An arginine on a strand of the target lies where the first and third helices of a 74-residue minibinder both reach it, beside a patch of largely nonpolar side chains. The target is a surface-adhesin protein E-like domain-containing protein from Nitrospiraceae. However plausible they seem, all the structures and binding effects here are computed, and none is measured.

Target sequence: MTDRWNYMTRALLITLLMLNSGPAYAEWMSLGSSESGTTVYADPATMRHEGDLVKMLVLFDFKSKQTKADISYLSAQAQMEYDCAEQRYEGHAVLYFSGNMGNGPLLDRSSGKGRWLRISPGSLDHDLWKLACGKK

Starting binder: QLTLSREDVLELLELEAELAAEDDDDDDDDDDDDDDDDDLDGADAILKWPNYFPKRKKSRRTRRRIREFLRARQ

Co-folded model of the target and the binder:
Amino acid sequence: MTDRWNYMTRALLITLLMLNSGPAYAEWMSLGSSESGTTVYADPATMRHEGDLVKMLVLFDFKSKQTKADISYLSAQAQMEYDCAEQRYEGHAVLYFSGNMGNGPLLDRSSGKGRWLRISPGSLDHDLWKLACGKK
Amino acid sequence: QLTLSREDVLELLELEAELAAEDDDDDDDDDDDDDDDDDLDGADAILKWPNYFPKRKKSRRTRRRIREFLRARQ
Repeated sequence: MTDRWNYMTRALLITLLMLNSGPAYAEWMSLGSSESGTTVYADPATMRHEGDLVKMLVLFDFKSKQTKADISYLSAQAQMEYDCAEQRYEGHAVLYFSGNMGNGPLLDRSSGKGRWLRISPGSLDHDLWKLACGKK
Repeated sequence: QLTLSREDVLELLELEAELAAEDDDDDDDDDDDDDDDDDLDGADAILKWPNYFPKRKKSRRTRRRIREFLRARQ
């Protein structure tokens, strides 16, 4: 018998963050939560660099149902793109899910030309940008 | 009812973005669009981003490619 279960019991926070069927600790990195219970995660293993631009998968997880047009969803996963030269970002595509953490049926999908968003210093947006661009 | 694996999510997102970019190049370059949801420019705008992302029309080619992808995953 291994005793890894005893050590994993007290590391429950790490295990909770990895509740998806990923192999170890690497899929989702929590970047922060609001008081309303919205949590944003990034998956650094999905980063792709093209010049000064970095694409990365971001997950939005909500405590309560969000309403957009004609759907109610609890999570969304999006391809975000970060501009390392200009400190800005945008999204290109998003999938909306009925359950938390990307679980449950896919409810809708959207894509198109996004809108570049400027990054405020000290914000969660800035933390995501620093992760994508490897900067401090 | 369609559930997607992580690999399927990544592949679908790339397909959506790639094909939508091709469609947008044919339409117009609308740089001064004012979707005027005021709070998206503030700190932590990412927390609200999924509700602000606009839905765009897609070409018949794009819709067909995505439909074929989804059918293969049923």

That arginine is target R109. Every mutation below is in the binder, and each design is compared with its parent, the best design up to that point.

Is the D33E design expected to keep, gain or lose binding?

Prediction: Likely to keep it. Position 33 lies in an acidic loop, where neither aspartate nor the longer glutamate steadily touches the target. A salt bridge from binder E14 to target R48 disappears without evident cost. The starting binder remains the parent.

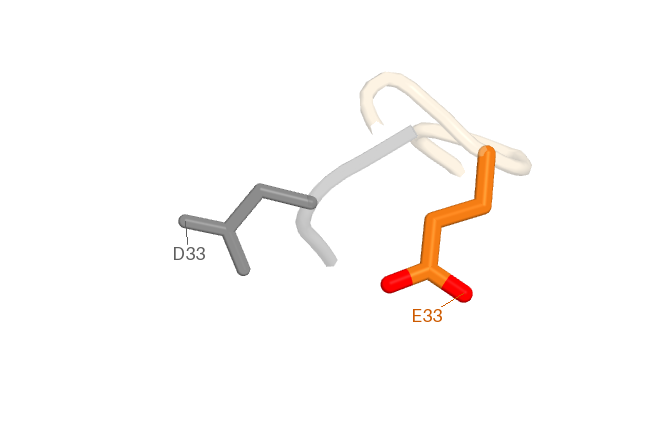
D33E, with no target residue near enough to draw; close-ups show the old side chain in gray, the new in orange and target residues in blue. Each close-up shows one of several predicted models, with close polar atoms joined by dashes; the text follows the consensus of the predictions, so the two can differ.

Does E16L outperform the parent in predicted binding?

Prediction: Yes, it outperforms. In helix 1, E16 forms a salt bridge with target R109 and a hydrogen bond to target S111. Leucine gives up both, but still rests against R109 and now reaches target A93, so nonpolar packing seems to suit this spot. Binder D37 also gains a salt bridge to target R115. E16L is carried forward.

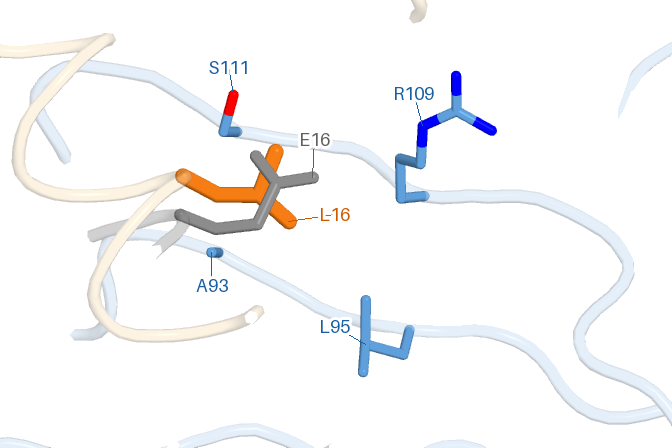
E16L with target A93, L95, R109 and S111.

Does L40G leave the modelled affinity intact?

Prediction: Yes, it is intact. The loop leucine leans on target L117, whereas glycine only grazes target S120. That packing may be dispensable, or new bonds from binder E14 to target K55 and Q79 may offset its loss. The parent stays.

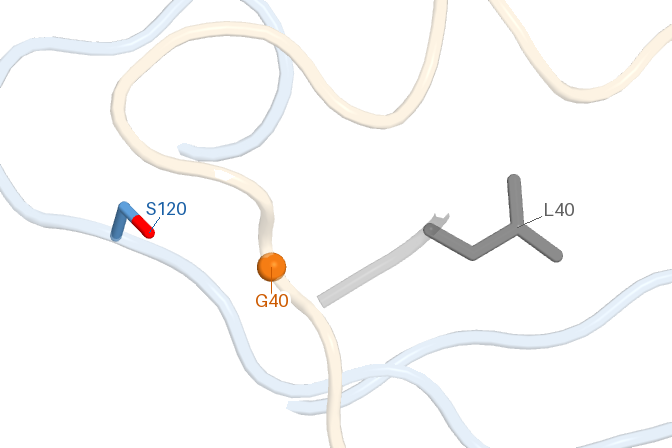
L40G with target S120, the old binder overlaid on the new pose.

Does D37E/K58E help or hurt?

Prediction: It helps. Loop residue 37 still lies against target R115, though without its salt bridge. In the loop after helix 2, K58 hydrogen-bonds to target S111, while E58 instead pairs with target R109. Replacing a positive charge with a negative one beside an arginine is a plausible gain, but this design cannot separate the mutations. Both join the parent.

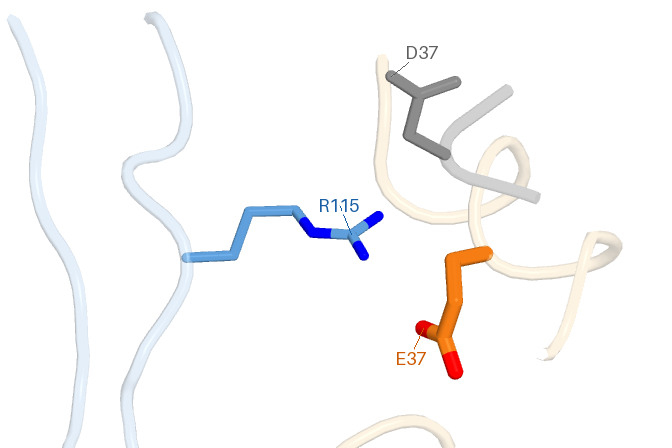
D37E with target R115.

Can I order L16E/E58L without worrying about losing binding?

Prediction: No, binding likely drops. E16 regains its bonds to target R109 and S111 but leaves target A93, and L58 scarcely reaches R109 or S111. The arginine still has an acidic partner, so the placement of the acid and the leucine appears to matter. The swap is discarded.

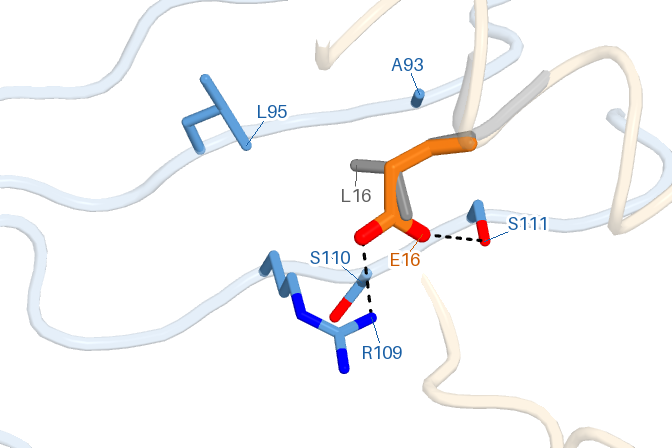
L16E with target A93, L95, R109, S110 and S111.

Should I expect V9T/N51I to boost binding?

Prediction: No, expect a decline. V9 in helix 1 nestles against target Q77, L95 and F97, and the more polar threonine keeps only Q77. In helix 2, isoleucine cannot make the hydrogen bonds that N51 offers target Q66 and Y73. The binder also shifts on the target, so the cause is hard to assign. Neither mutation is kept.

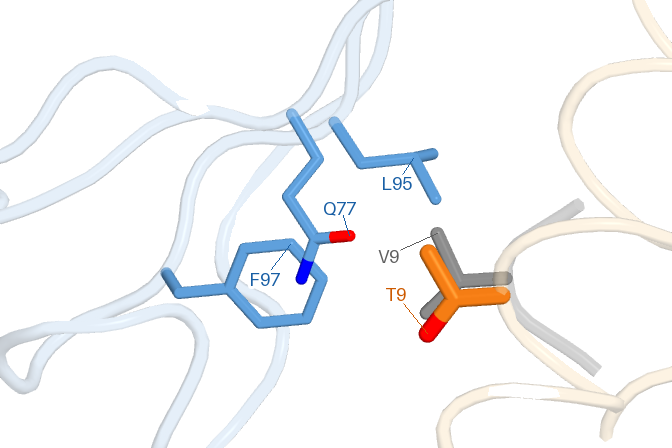
V9T with target Q77, L95 and F97.

Is A17L/P50A likely to keep, gain or lose binding?

Prediction: Likely to lose it. Leucine at 17 in helix 1 makes fuller contact with target H92. In helix 2, however, P50 sits against target F60 and A76 and hydrogen-bonds through its backbone to target Y96, which alanine merely brushes. Added bulk or the missing ring could explain the accompanying shift in pose. The parent stays.

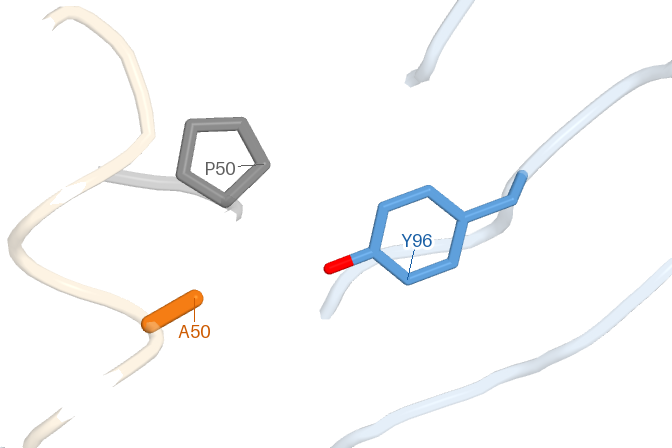
P50A with target Y96, the old binder overlaid on the new pose.

Is R6A/A45S predicted to outperform the parent?

Prediction: No, they perform alike. Shortening R6 in helix 1 removes its salt bridge to target D43 and its packing on target W28. Serine at the start of helix 2 keeps the backbone bond to target D125 and adds hydrogen bonds to D125 and target Y89. These changes may cancel, or both may be minor. Neither is adopted.

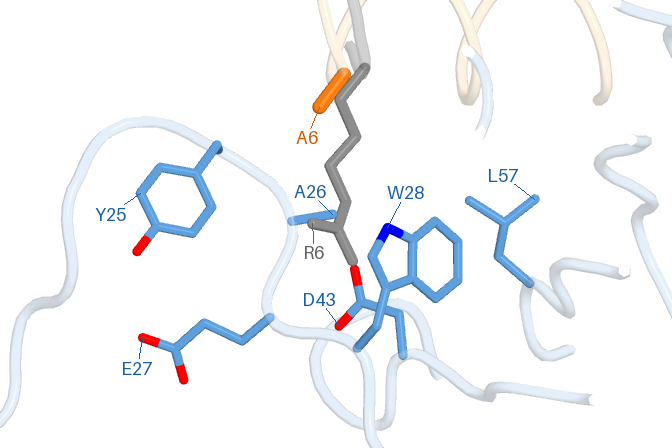
R6A with target Y25, A26, E27, W28, D43 and L57.

Does A45S/I66T leave the computed affinity intact?

Prediction: Yes, it holds. S45 again bonds to target Y89 and D125, and threonine in helix 3 lies against target R109 as isoleucine does. The serine's extra bonds bring no net gain in either pairing, perhaps because they only replace bonds to water. The parent is unchanged.

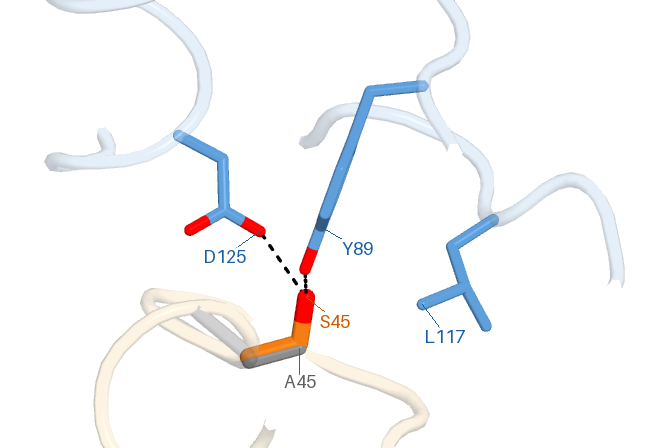
A45S with target Y89, L117 and D125.

Does D24E/E58P help or hurt?

Prediction: It hurts. At the end of helix 1, D24 hardly meets target K113, while the longer glutamate packs against it and bonds to its backbone. Proline at 58 loses the salt bridge to target R109 and finds no lasting contact. That loss is the likelier cause, though the mutations come together. Both are dropped.

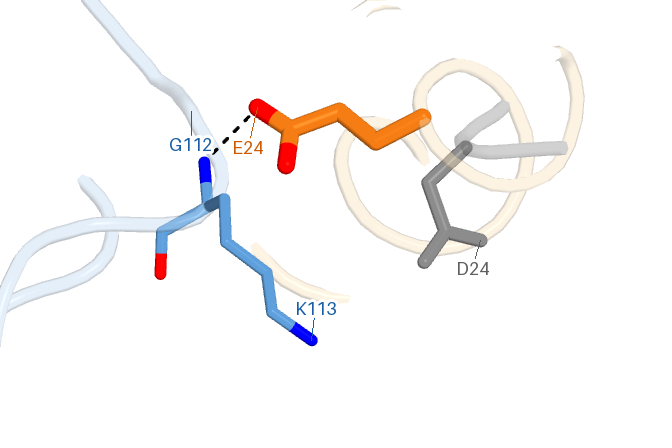
D24E with target G112 and K113.

Can I order E58L and expect binding to hold?

Prediction: No, binding likely drops sharply. Leucine only skims target R109 and S111, and the salt bridge is gone. This single mutation isolates position 58 and supports the value of its acid. The milder decline of L16E/E58L suggests that E16 partly stands in as a partner for R109. The parent keeps E58.

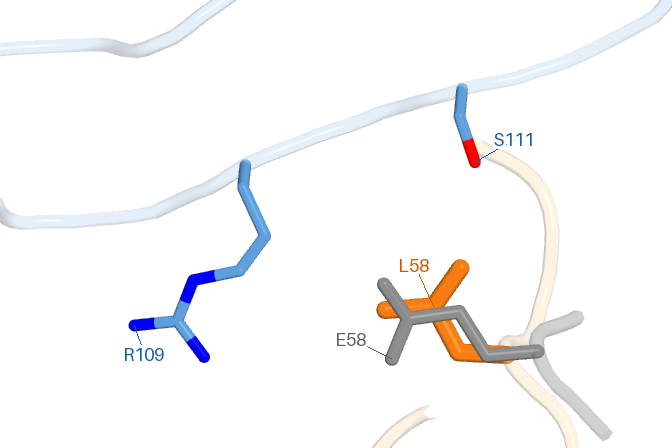
E58L with target R109 and S111.

Should I expect a boost from D24A/I66L?

Prediction: No, expect no change. Alanine gives up a faint contact with target K113, which binder D30 now engages through a salt bridge. L66 rests on target R109, as isoleucine and threonine do, suggesting a tolerant position. The parent stays.

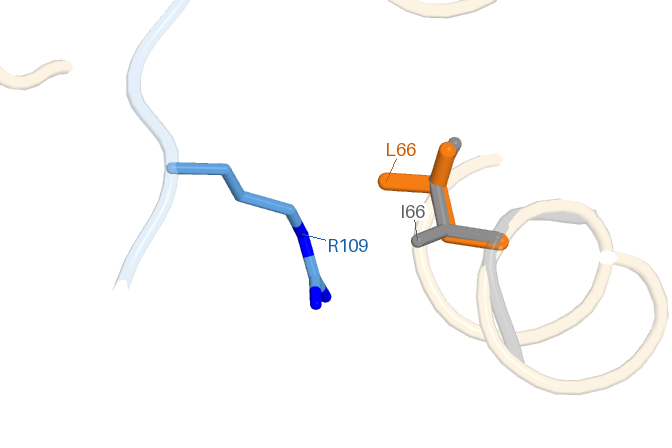
I66L with target R109.

Would L10K/F53E be expected to keep, gain or lose binding?

Prediction: Likely to lose it. K10 in helix 1 retains the packing on target T46 and adds a salt bridge to target D43. In helix 2, F53 spreads over target H92, A93, V94, S110 and S111, all of which glutamate abandons for a salt bridge with target K68. The new charge pairs probably cannot repay the lost aromatic packing, although neither mutation is tested alone. Neither is kept.

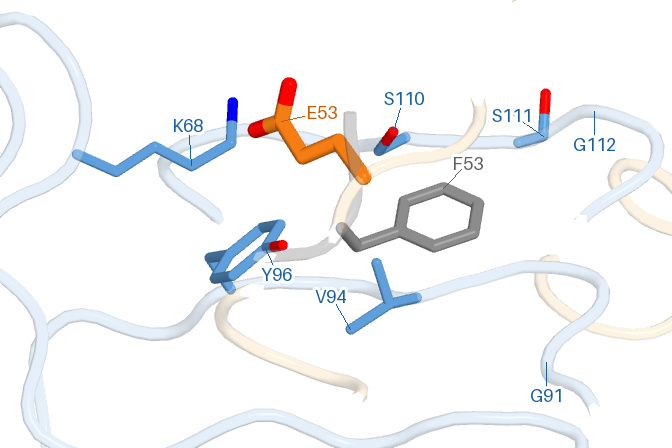
F53E with target K68, G91, V94, Y96, S110, S111 and G112.

Does D44S beat the parent in modelled binding?

Prediction: No, they perform alike. Just before helix 2, D44 hydrogen-bonds to the backbone of target L124 but sits near the like charge of target D125. Serine keeps the L124 bond and removes that repulsion, while losing a backbone bond to D125. The parent stays.

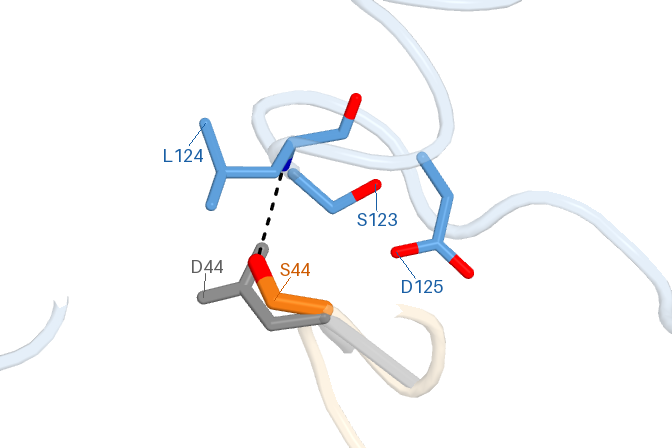
D44S with target S123, L124 and D125.

Does L12Y/D44E preserve the predicted affinity?

Prediction: Yes, it is preserved. Tyrosine in helix 1 keeps the leucine's contact with target L95, extends to target L106 and hydrogen-bonds to target R109. E44 loses steady contact with the target, and binder A45 loses its backbone bond to target D125. A gain at one site could be masking a loss at the other. Neither mutation is adopted.

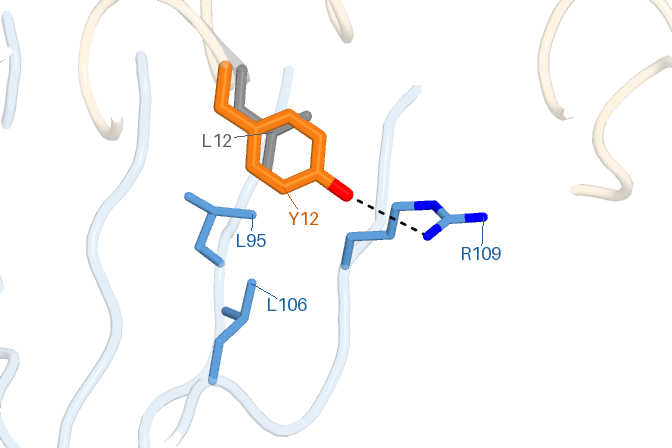
L12Y with target L95, L106 and R109.

Does L2V/P54S help or hurt?

Prediction: It helps. Near the binder's N-terminus, valine keeps the same backbone pairing with target L106 that leucine makes. In helix 2, P54 only brushes target K68 and S110, whereas serine packs against K68 and forms a backbone hydrogen bond with S110. Replacing proline frees a backbone NH and may let the helix settle, and binder I46 and F53 gain contacts with target M80 and G91, respectively. The credit cannot be divided, and both mutations enter the parent.

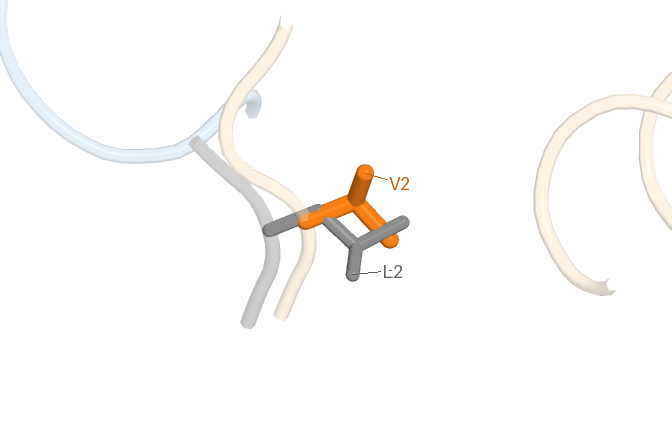
L2V, with no target residue near enough to draw.

Can I order D44N without fear of weaker binding?

Prediction: Yes, binding should hold steady. Asparagine retains the packing and hydrogen bond with target L124 while removing the negative charge beside target D125. As with serine, nothing is gained overall, so that repulsion seems to cost little. The parent keeps D44.

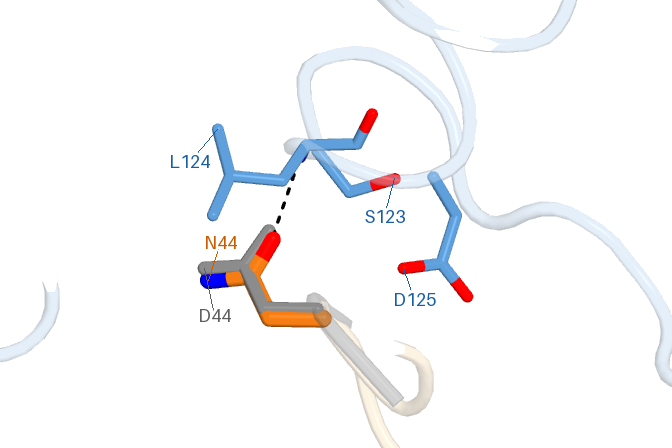
D44N with target S123, L124 and D125.

Should I expect V9R/I46P to strengthen binding?

Prediction: No, expect a steep decline. R9 keeps the valine's packing partners and adds hydrogen bonds to target Q77 and the backbone of target G102. I46 in helix 2 fills a pocket lined by target F60, M80, Y89, L124 and L128, with backbone bonds to Y89 and D125. Proline, which has no backbone NH, loses those bonds and nearly all the packing, and binder D44 lets go of L124. The emptied pocket is the likely cause, though R9 may contribute. Both mutations are discarded.

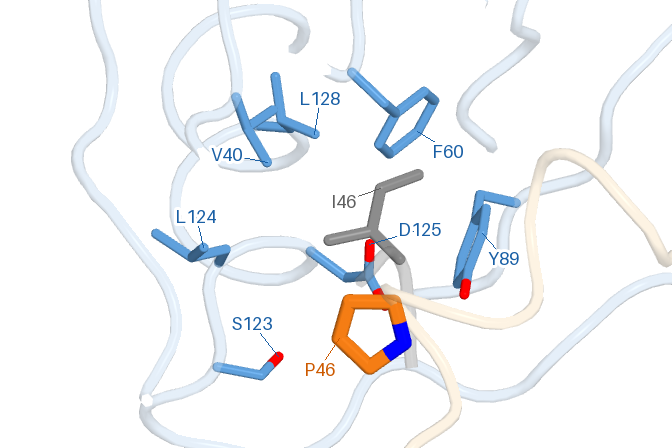
I46P with target V40, F60, Y89, S123, L124, D125 and L128.

The best design overall is L2V/E16L/D37E/P54S/K58E. It is predicted to bind far better than the starting binder, and its interface is modelled with confidence.

Final binder: QVTLSREDVLELLELLAELAAEDDDDDDDDDDDDDDEDDLDGADAILKWPNYFSKRKESRRTRRRIREFLRARQ

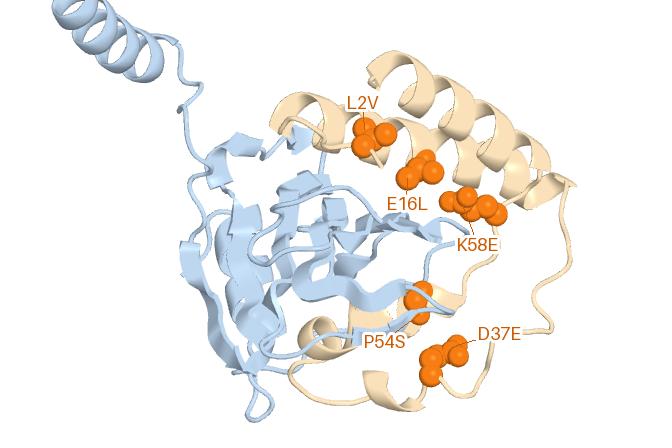
The final complex, with the target in pale blue, the binder in pale orange and the side chains that differ from the start as orange spheres.

The predictions favor a binder that covers this target with nonpolar side chains from two helices. In helix 1, V9, L13 and L16 span the target strand carrying A93 and L95, with leucine preferred to glutamate at 16. In helix 2, I46 fills the pocket by target Y89 and L124, W49 and P50 lie against target F60, and F53 covers target V94 and its neighbors. Of these positions, only 16 is tested alone, and L13 and W49 are never varied.

Among polar contacts, the predictions most clearly favor an acid at binder position 58 facing target R109. Serine at 54, bonding through its backbone to target S110, is favored in combination with V2. Binder positions 33, 40, 44 and 66 appear tolerant of the replacements tried. The changes to avoid are removing the acid at 58 and, on the evidence of paired mutations, putting proline at 46 or trading the packing at 9, 50 or 53 for smaller or more polar side chains, even when new hydrogen bonds or salt bridges appear in return.